# Fitting a nanobody to the strand and helix surface of PurS

A surface that mixes hydrophobic side chains with charges of both signs poses an awkward problem: a binder must cover the former without leaving the latter stripped of water and short of partners. This site on PurS, a subunit of phosphoribosylformylglycinamidine synthase, spreads that mixture over a helix, strands and nearby loops.

Target sequence: MEITVNIFFKEGVLDPQGKAIQKALHSLNFHKVSEVKIAKQIKIKLDEKDKEKAKKEVIQMCEELLVNSVIEDYELVL

Starting nanobody: DVQLVESGGGLVQPGGSLRLSCAASGFTDNLNIMGWFRQAPGKEREFIGAINVVVGTTYYAVSEKGRFTISRDNSKNTLYLQMNSLRPEDTAVYYCAATTIISTGVPYPRLYSYWGQGTLVTVSS

The two are predicted to dock like this:
Amino acid sequence: MEITVNIFFKEGVLDPQGKAIQKALHSLNFHKVSEVKIAKQIKIKLDEKDKEKAKKEVIQMCEELLVNSVIEDYELVL
Amino acid sequence: DVQLVESGGGLVQPGGSLRLSCAASGFTDNLNIMGWFRQAPGKEREFIGAINVVVGTTYYAVSEKGRFTISRDNSKNTLYLQMNSLRPEDTAVYYCAATTIISTGVPYPRLYSYWGQGTLVTVSS
Repeated sequence: MEITVNIFFKEGVLDPQGKAIQKALHSLNFHKVSEVKIAKQIKIKLDEKDKEKAKKEVIQMCEELLVNSVIEDYELVL
Repeated sequence: DVQLVESGGGLVQPGGSLRLSCAASGFTDNLNIMGWFRQAPGKEREFIGAINVVVGTTYYAVSEKGRFTISRDNSKNTLYLQMNSLRPEDTAVYYCAATTIISTGVPYPRLYSYWGQGTLVTVSS
């Protein structure tokens, strides 16, 4: 099965890439843009048929490697 | 949709204990985090603690460490908040909340998509 992980900055964490994009958009006259945020999406193909077991495994992968829990939050999409 | 219903609030003396319950119903399959917040009169909504309902990890606000315990039943449809050594400053409306977002830090209310109506806890002599 395929599990998608959406990873994004915690509230209050600086997003330098988003800020740089916002500044560039303002230079191109998109002045109504008040905020740009960047997130990443990791798609994992897992050889597992049990949805609950797959969720537990992907959560473990996130906690051990994929997500920096100090500055990021994440969401699983099945 | 998801519905959350809190219960167990009431009047309790300082130093007492109280256990709150939150029954979750509806389309709960995608929920990953359930937690408790409270709001005292004239104050902002405050995080108490949460549990990852998939793996069972619990997270508590630093200020509530040691007095409050979050648990759930084996059916995973009911969340509990055990509150011990209650003080008058714990008087508040207590809210159950749920989300699909997994966070290990102190979660902020905006992360939570589903909220209960609240249950009043009054700590008074």

All structures and binding effects described here were predicted by computation, and none was measured experimentally. Residues are numbered sequentially along each chain, without an antibody numbering scheme.

At the start, the binder's CDR1 and CDR2 loops met the target helix carrying Lys55 and Ile59. CDR3 ran along the target strand from Asp73 to Glu75 and reached the loop bearing Lys10 and Glu11. Each candidate was made from, and compared with, the best design so far, called the reference. All mutations were in the binder.

## CDR3 at the target loops, CDR2 at the helix

The first candidate carried Gly105Asp, and the modelled interaction got much stronger. Glycine had only grazed target Lys10, whereas aspartate formed a salt bridge with it, and binder Thr104 gained a hydrogen bond to the same lysine. These gains apparently outweighed the nearby negative charge of target Asp73 and the loss of packing between binder Tyr108 and target Glu11. This candidate became the reference.

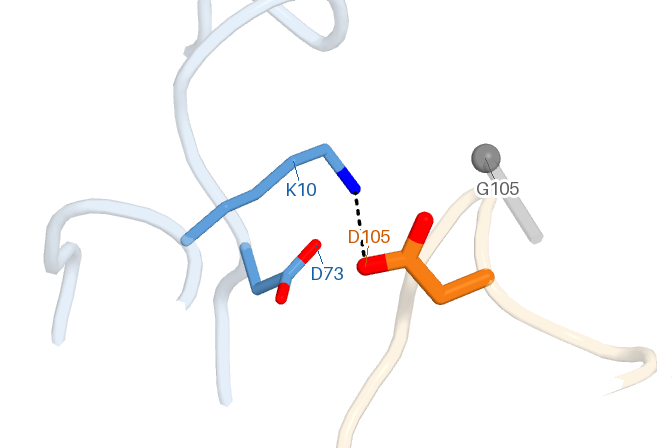
Gly105Asp beside target Lys10 and Asp73, with the old side chain in gray, the new one in orange and target residues in blue. Here and below, any dashes link polar atoms that lie close in one sampled model; a bond that most other predictions lack is treated as absent in the text.

Val55Ile, Thr104Arg and Arg110Phe together ranked worse. Isoleucine rested on target Ile59 as valine had. Arginine at 104 traded the hydrogen bond to target Lys10 for hydrogen bonding and packing with target Ser69, while phenylalanine at 110 gave up a salt bridge to target Glu11. Leaving the lysine may have been costly, but the three effects were not separated.

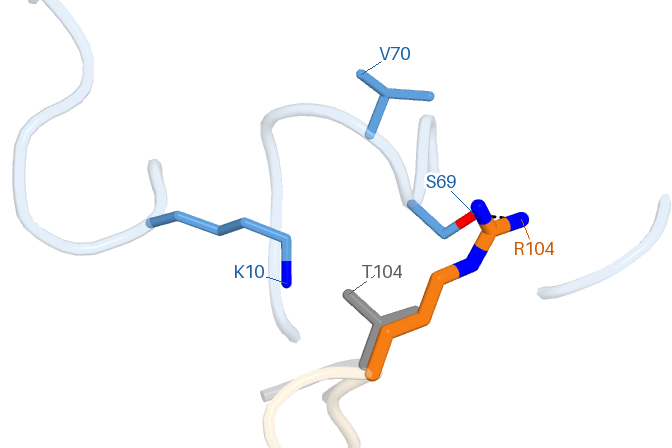
Thr104Arg with target Lys10, Ser69 and Val70.

Val54Thr left the ranking essentially unchanged and was not kept. Threonine has the branched shape of valine, with a hydroxyl replacing a methyl, and both lay against target Lys55, Lys56 and Ile59. Shape may matter more here than a wholly nonpolar surface.

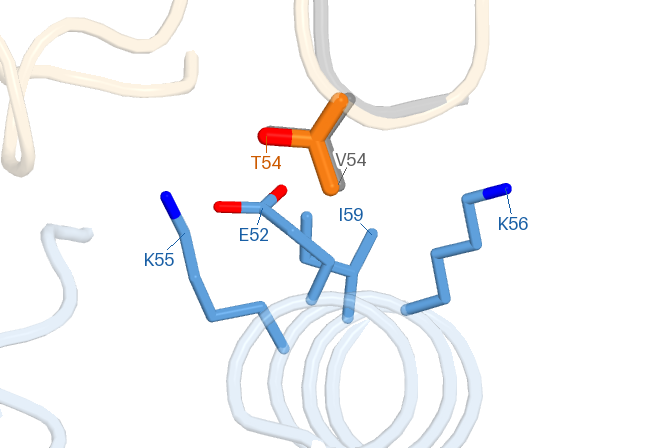
Val54Thr among target Glu52, Lys55, Lys56 and Ile59.

## CDR3 along the strand and the charged loop

The pair Ile102Arg and Asp105Gln was strongly disfavored by the calculation. Arginine retained isoleucine's packing against target Ile59 and Tyr74 and its backbone hydrogen bond to Tyr74. It even added another hydrogen bond to that tyrosine and a salt bridge to target Glu63. Glutamine, however, lost the salt bridge to target Lys10. That loss, or the cost of putting a charge in a hydrophobic spot, could have outweighed the new contacts.

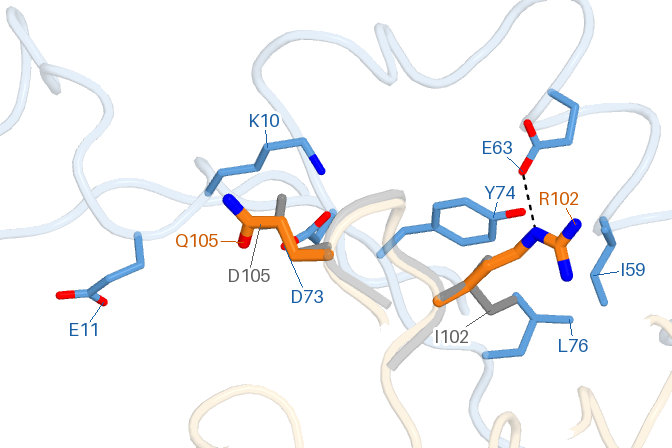
Ile102Arg and Asp105Gln with target residues including Lys10, Ile59, Glu63 and Tyr74.

With Arg110Ser, the candidate ranked level with the reference, which stayed in place. The salt bridge to target Glu11 disappeared, and serine found no lasting partner. A salt bridge can be worth little overall when its attraction only repays the cost of displacing water and ordering a flexible side chain, as may have happened here.

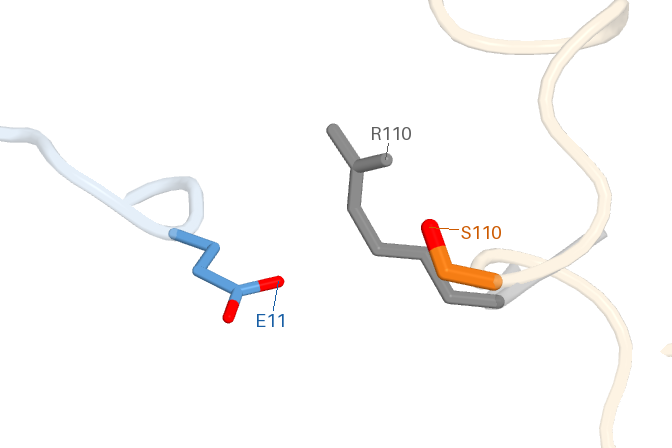
Arg110Ser and target Glu11.

Combining Thr104Asp, Asp105Gly and Leu111Ser made the modelled interaction much weaker. The carboxylate effectively moved back one position, where it still paired with target Lys10 and still lay near target Asp73. But Gly105 made no stable contact, and binder Ser103 lost its hydrogen bonds to both target residues. Position 111 engaged the target in neither form. The charge probably needs a placement that preserves the surrounding hydrogen bonds, although no mutation was isolated here.

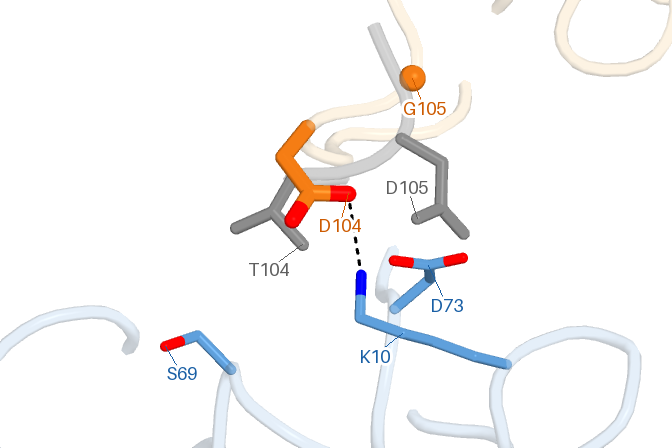
Thr104Asp and Asp105Gly near target Lys10, Ser69 and Asp73.

Arg110Asn was about neutral by the score and was not adopted. Like serine, asparagine surrendered the salt bridge to target Glu11 without replacing it, reinforcing the inference that this pairing contributed little.

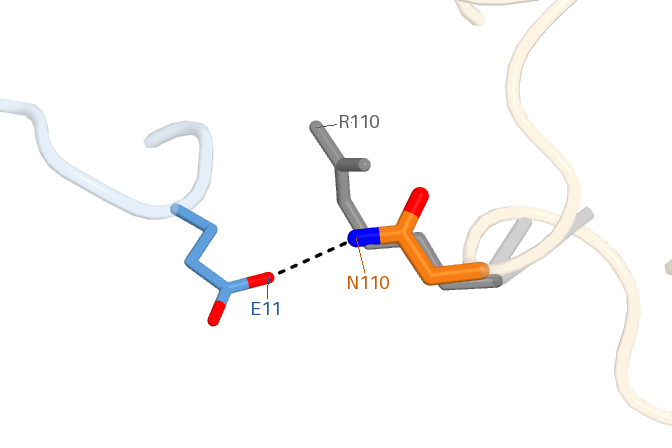
Arg110Asn and target Glu11.

## CDR1, the polar network and the hydrophobic contacts

A candidate bearing Asp29Pro, Asn30His and Ser103Asn ranked far worse. The calculation could not settle on a reliable binding arrangement, so its new contacts cannot be described. In the reference, binder Asp29 made a salt bridge to target Lys51 and a backbone hydrogen bond to target Lys55, while Asn30 only brushed the target. Binder Ser103 hydrogen-bonded to target Lys10 and Asp73. Proline removes both a charge and a backbone NH, and asparagine is bulkier than serine, so either region could have suffered.

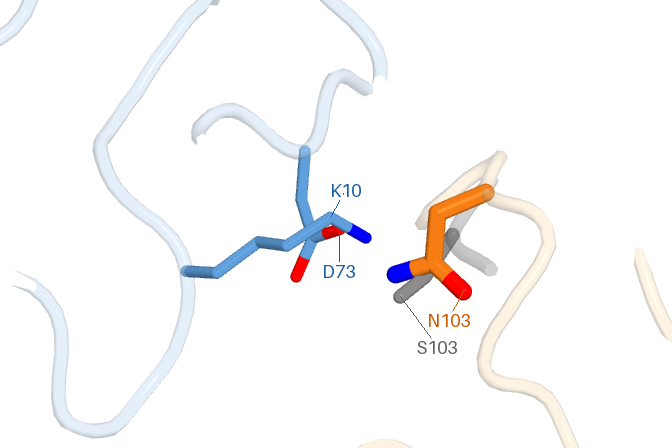
Ser103Asn with target Lys10 and Asp73.

Val55Leu made no clear difference to the modelled interaction, and valine stayed. Valine had sat against target Ile59, whereas leucine only skimmed Ile59 and Lys56. Close packing at this position therefore seemed dispensable.

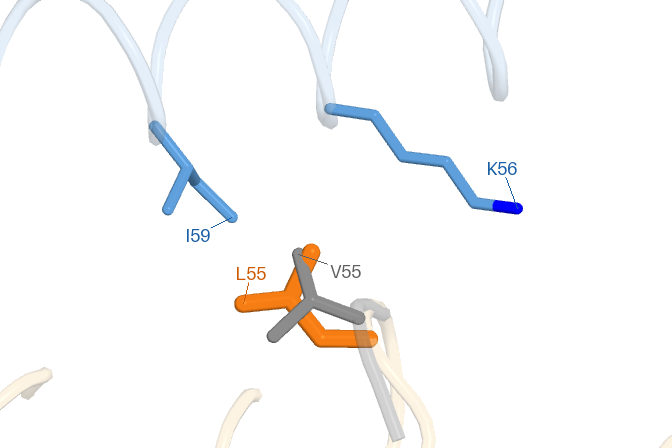
Val55Leu beside target Lys56 and Ile59.

Ile101Tyr was inferior by the score. Both side chains met target Phe8, but the other packing contact shifted from target Asp73 to Glu75. A compact aliphatic group may fit this space better than a long, rigid ring, even with an aromatic partner available.

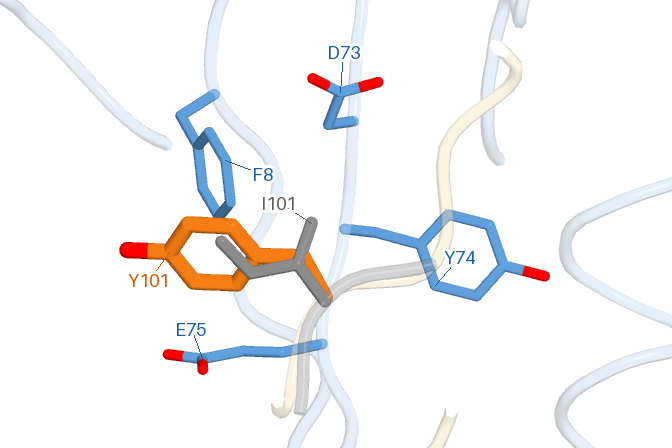
Ile101Tyr with target Phe8, Asp73, Tyr74 and Glu75.

## The outer and inner parts of CDR3

Together, Pro107Thr and Leu111Gly were expected to hurt. Neither position held a steady contact with the target before or after, and binder Asp105 no longer sat close to the like charge of target Asp73. The contacts do not explain this result. Greater loop flexibility is one possibility, since removing proline and adding glycine both loosen a backbone.

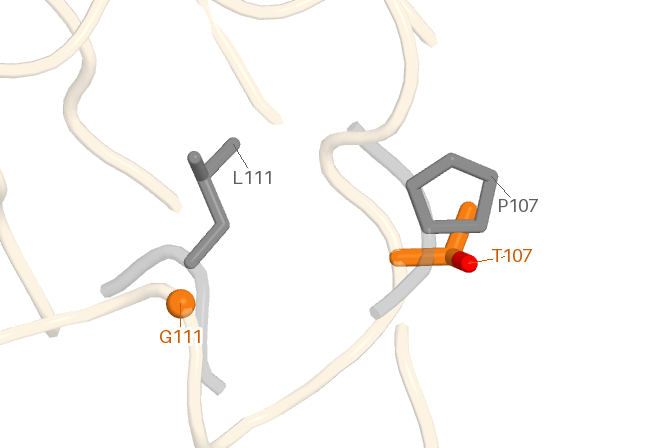
Pro107Thr and Leu111Gly, with no target residue near enough to be drawn.

The calculation strongly disfavored the combination of Asn30Ser, Leu31Asp and Ile102Trp. The two CDR1 positions made only glancing contacts in either form. Tryptophan preserved the packing with target Ile59 and Tyr74 and the backbone hydrogen bond, and binder Ile101 gained contact with target Glu75. No obvious lost contact accounts for the drop. The ring's bulk or the new CDR1 charge might have been responsible.

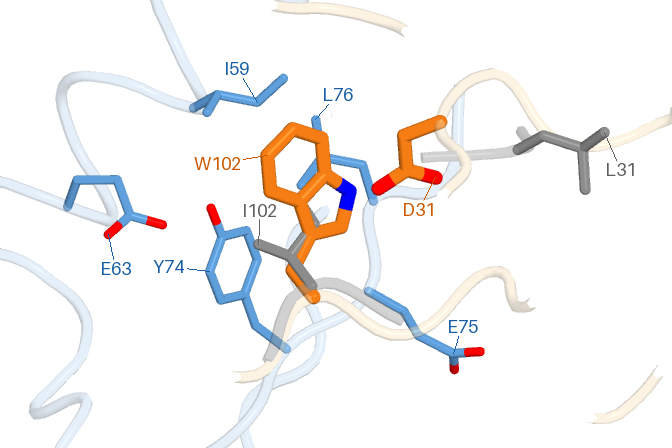
Ile102Trp and Leu31Asp with target residues including Ile59, Tyr74 and Leu76.

With Asp105Tyr, the modelled interaction got weaker. Tyrosine leaned against target Lys10 but could not reproduce aspartate's salt bridge. This single mutation supported the inference that position 105 benefits from a negative charge, beyond simply filling space.

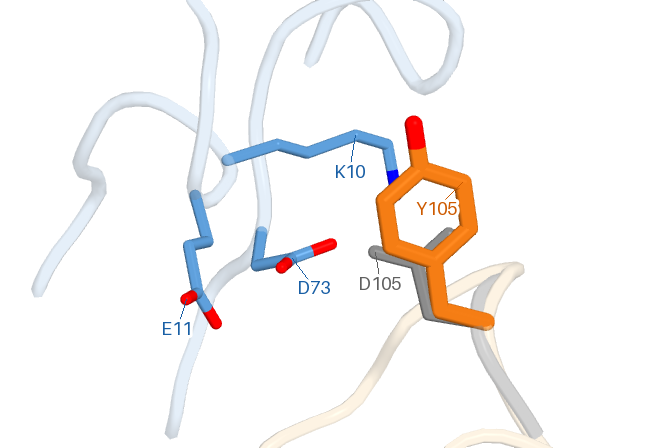
Asp105Tyr near target Lys10, Glu11 and Asp73.

## The helix face and the neighboring strand

Val54Thr, Pro107Gln and Arg110Ser were jointly favored by the calculation, and all three entered the new reference. Thr54 kept valine's contacts with the target helix, position 107 still had no stable partner, and Ser110 only grazed target Glu11 where arginine had formed a salt bridge. Elsewhere, binder Val55 gained packing with target Lys56, and binder Ile101 with target Glu75. Val54Thr and Arg110Ser had each been neutral alone, which points to Pro107Gln or to a combined effect; the glutamine was never tested by itself.

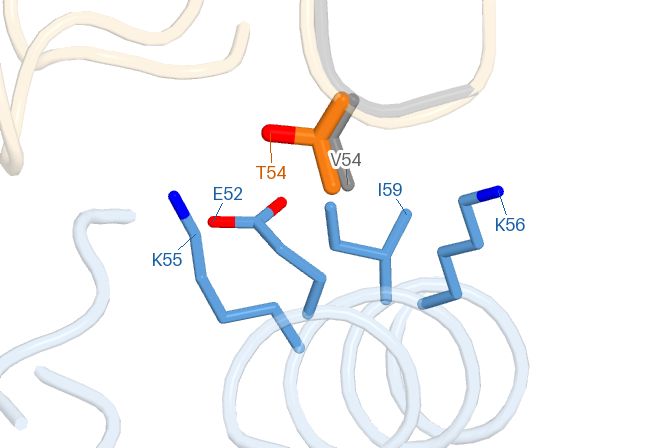
Val54Thr against target Glu52, Lys55, Lys56 and Ile59.

Thr100Arg with Ile102Pro was far inferior by the score, and no trustworthy placement on the target emerged. In the reference, binder Thr100 hydrogen-bonded to target Glu75, while Ile102 covered target Ile59 and Tyr74 and paired with the tyrosine's backbone. Proline lacks an amide hydrogen and fits poorly into paired strands, making it a plausible cause, though the arginine may have contributed.

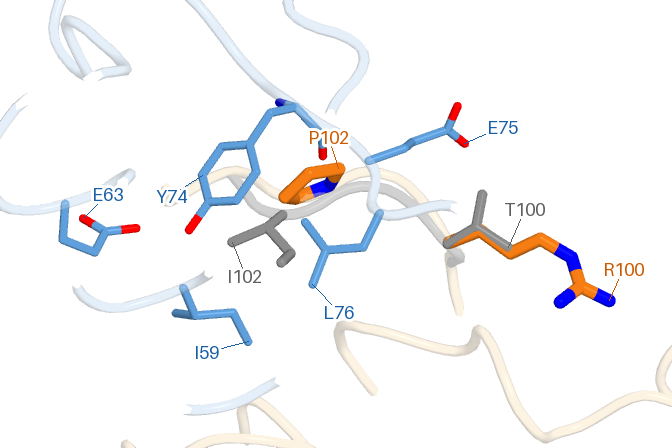
Ile102Pro and Thr100Arg laid onto the earlier design's pose, with target residues including Ile59, Tyr74 and Glu75.

Asn32Gly with Asn52Tyr ranked better and became the reference. Both asparagines had lightly touched the target helix, and neither replacement made a persistent contact. Binder Asn30 gained a hydrogen bond to the backbone of target Leu78, while the recently acquired packing with target Lys56 and Glu75 disappeared. That hydrogen bond had also appeared in two strongly disfavored candidates, so the contacts offer no clear explanation. An indirect effect on loop shape is possible.

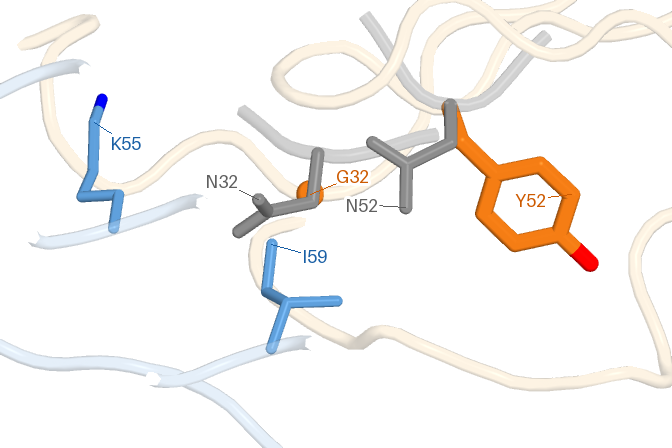
Asn32Gly and Asn52Tyr with target Lys55 and Ile59.

## The whole interface

This last reference was the best design overall, carrying Asn32Gly, Asn52Tyr, Val54Thr, Gly105Asp, Pro107Gln and Arg110Ser. It ranked far better than the start, and its interface was predicted with confidence.

Final nanobody: DVQLVESGGGLVQPGGSLRLSCAASGFTDNLGIMGWFRQAPGKEREFIGAIYVTVGTTYYAVSEKGRFTISRDNSKNTLYLQMNSLRPEDTAVYYCAATTIISTDVQYPSLYSYWGQGTLVTVSS

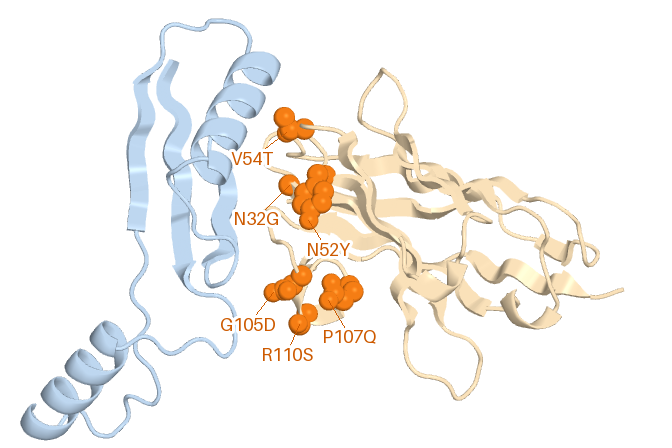
The final complex, with the target in pale blue, the binder in pale orange and side chains that differ from the start as orange spheres.

The predictions favor an interface carried by binder residues 100 to 105. Thr100 offers a hydrogen bond to target Glu75, and branched aliphatic side chains follow: Ile101 against target Phe8, and Ile102 against target Ile59 and Tyr74, with its backbone paired to the strand. Small hydroxyl residues at 103 and 104 and a carboxylate at 105 then surround target Lys10. That carboxylate gave the only predicted gain traced to a single mutation.

Around this core, the favored design kept binder Asp29 paired with target Lys51 and modest side chains at 54 and 55 against the helix. Binder position 110 did not need its salt bridge, whereas changes at positions with little target contact could move the ranking either way.

The predictions argue against tyrosine at 101 and against removing the charge at 105. More tentatively, because the mutations came in groups, they disfavor shifting that charge to 104, disturbing the hydrogen bonds of 103 and 104, placing proline at 29, or putting arginine, tryptophan or proline at 102.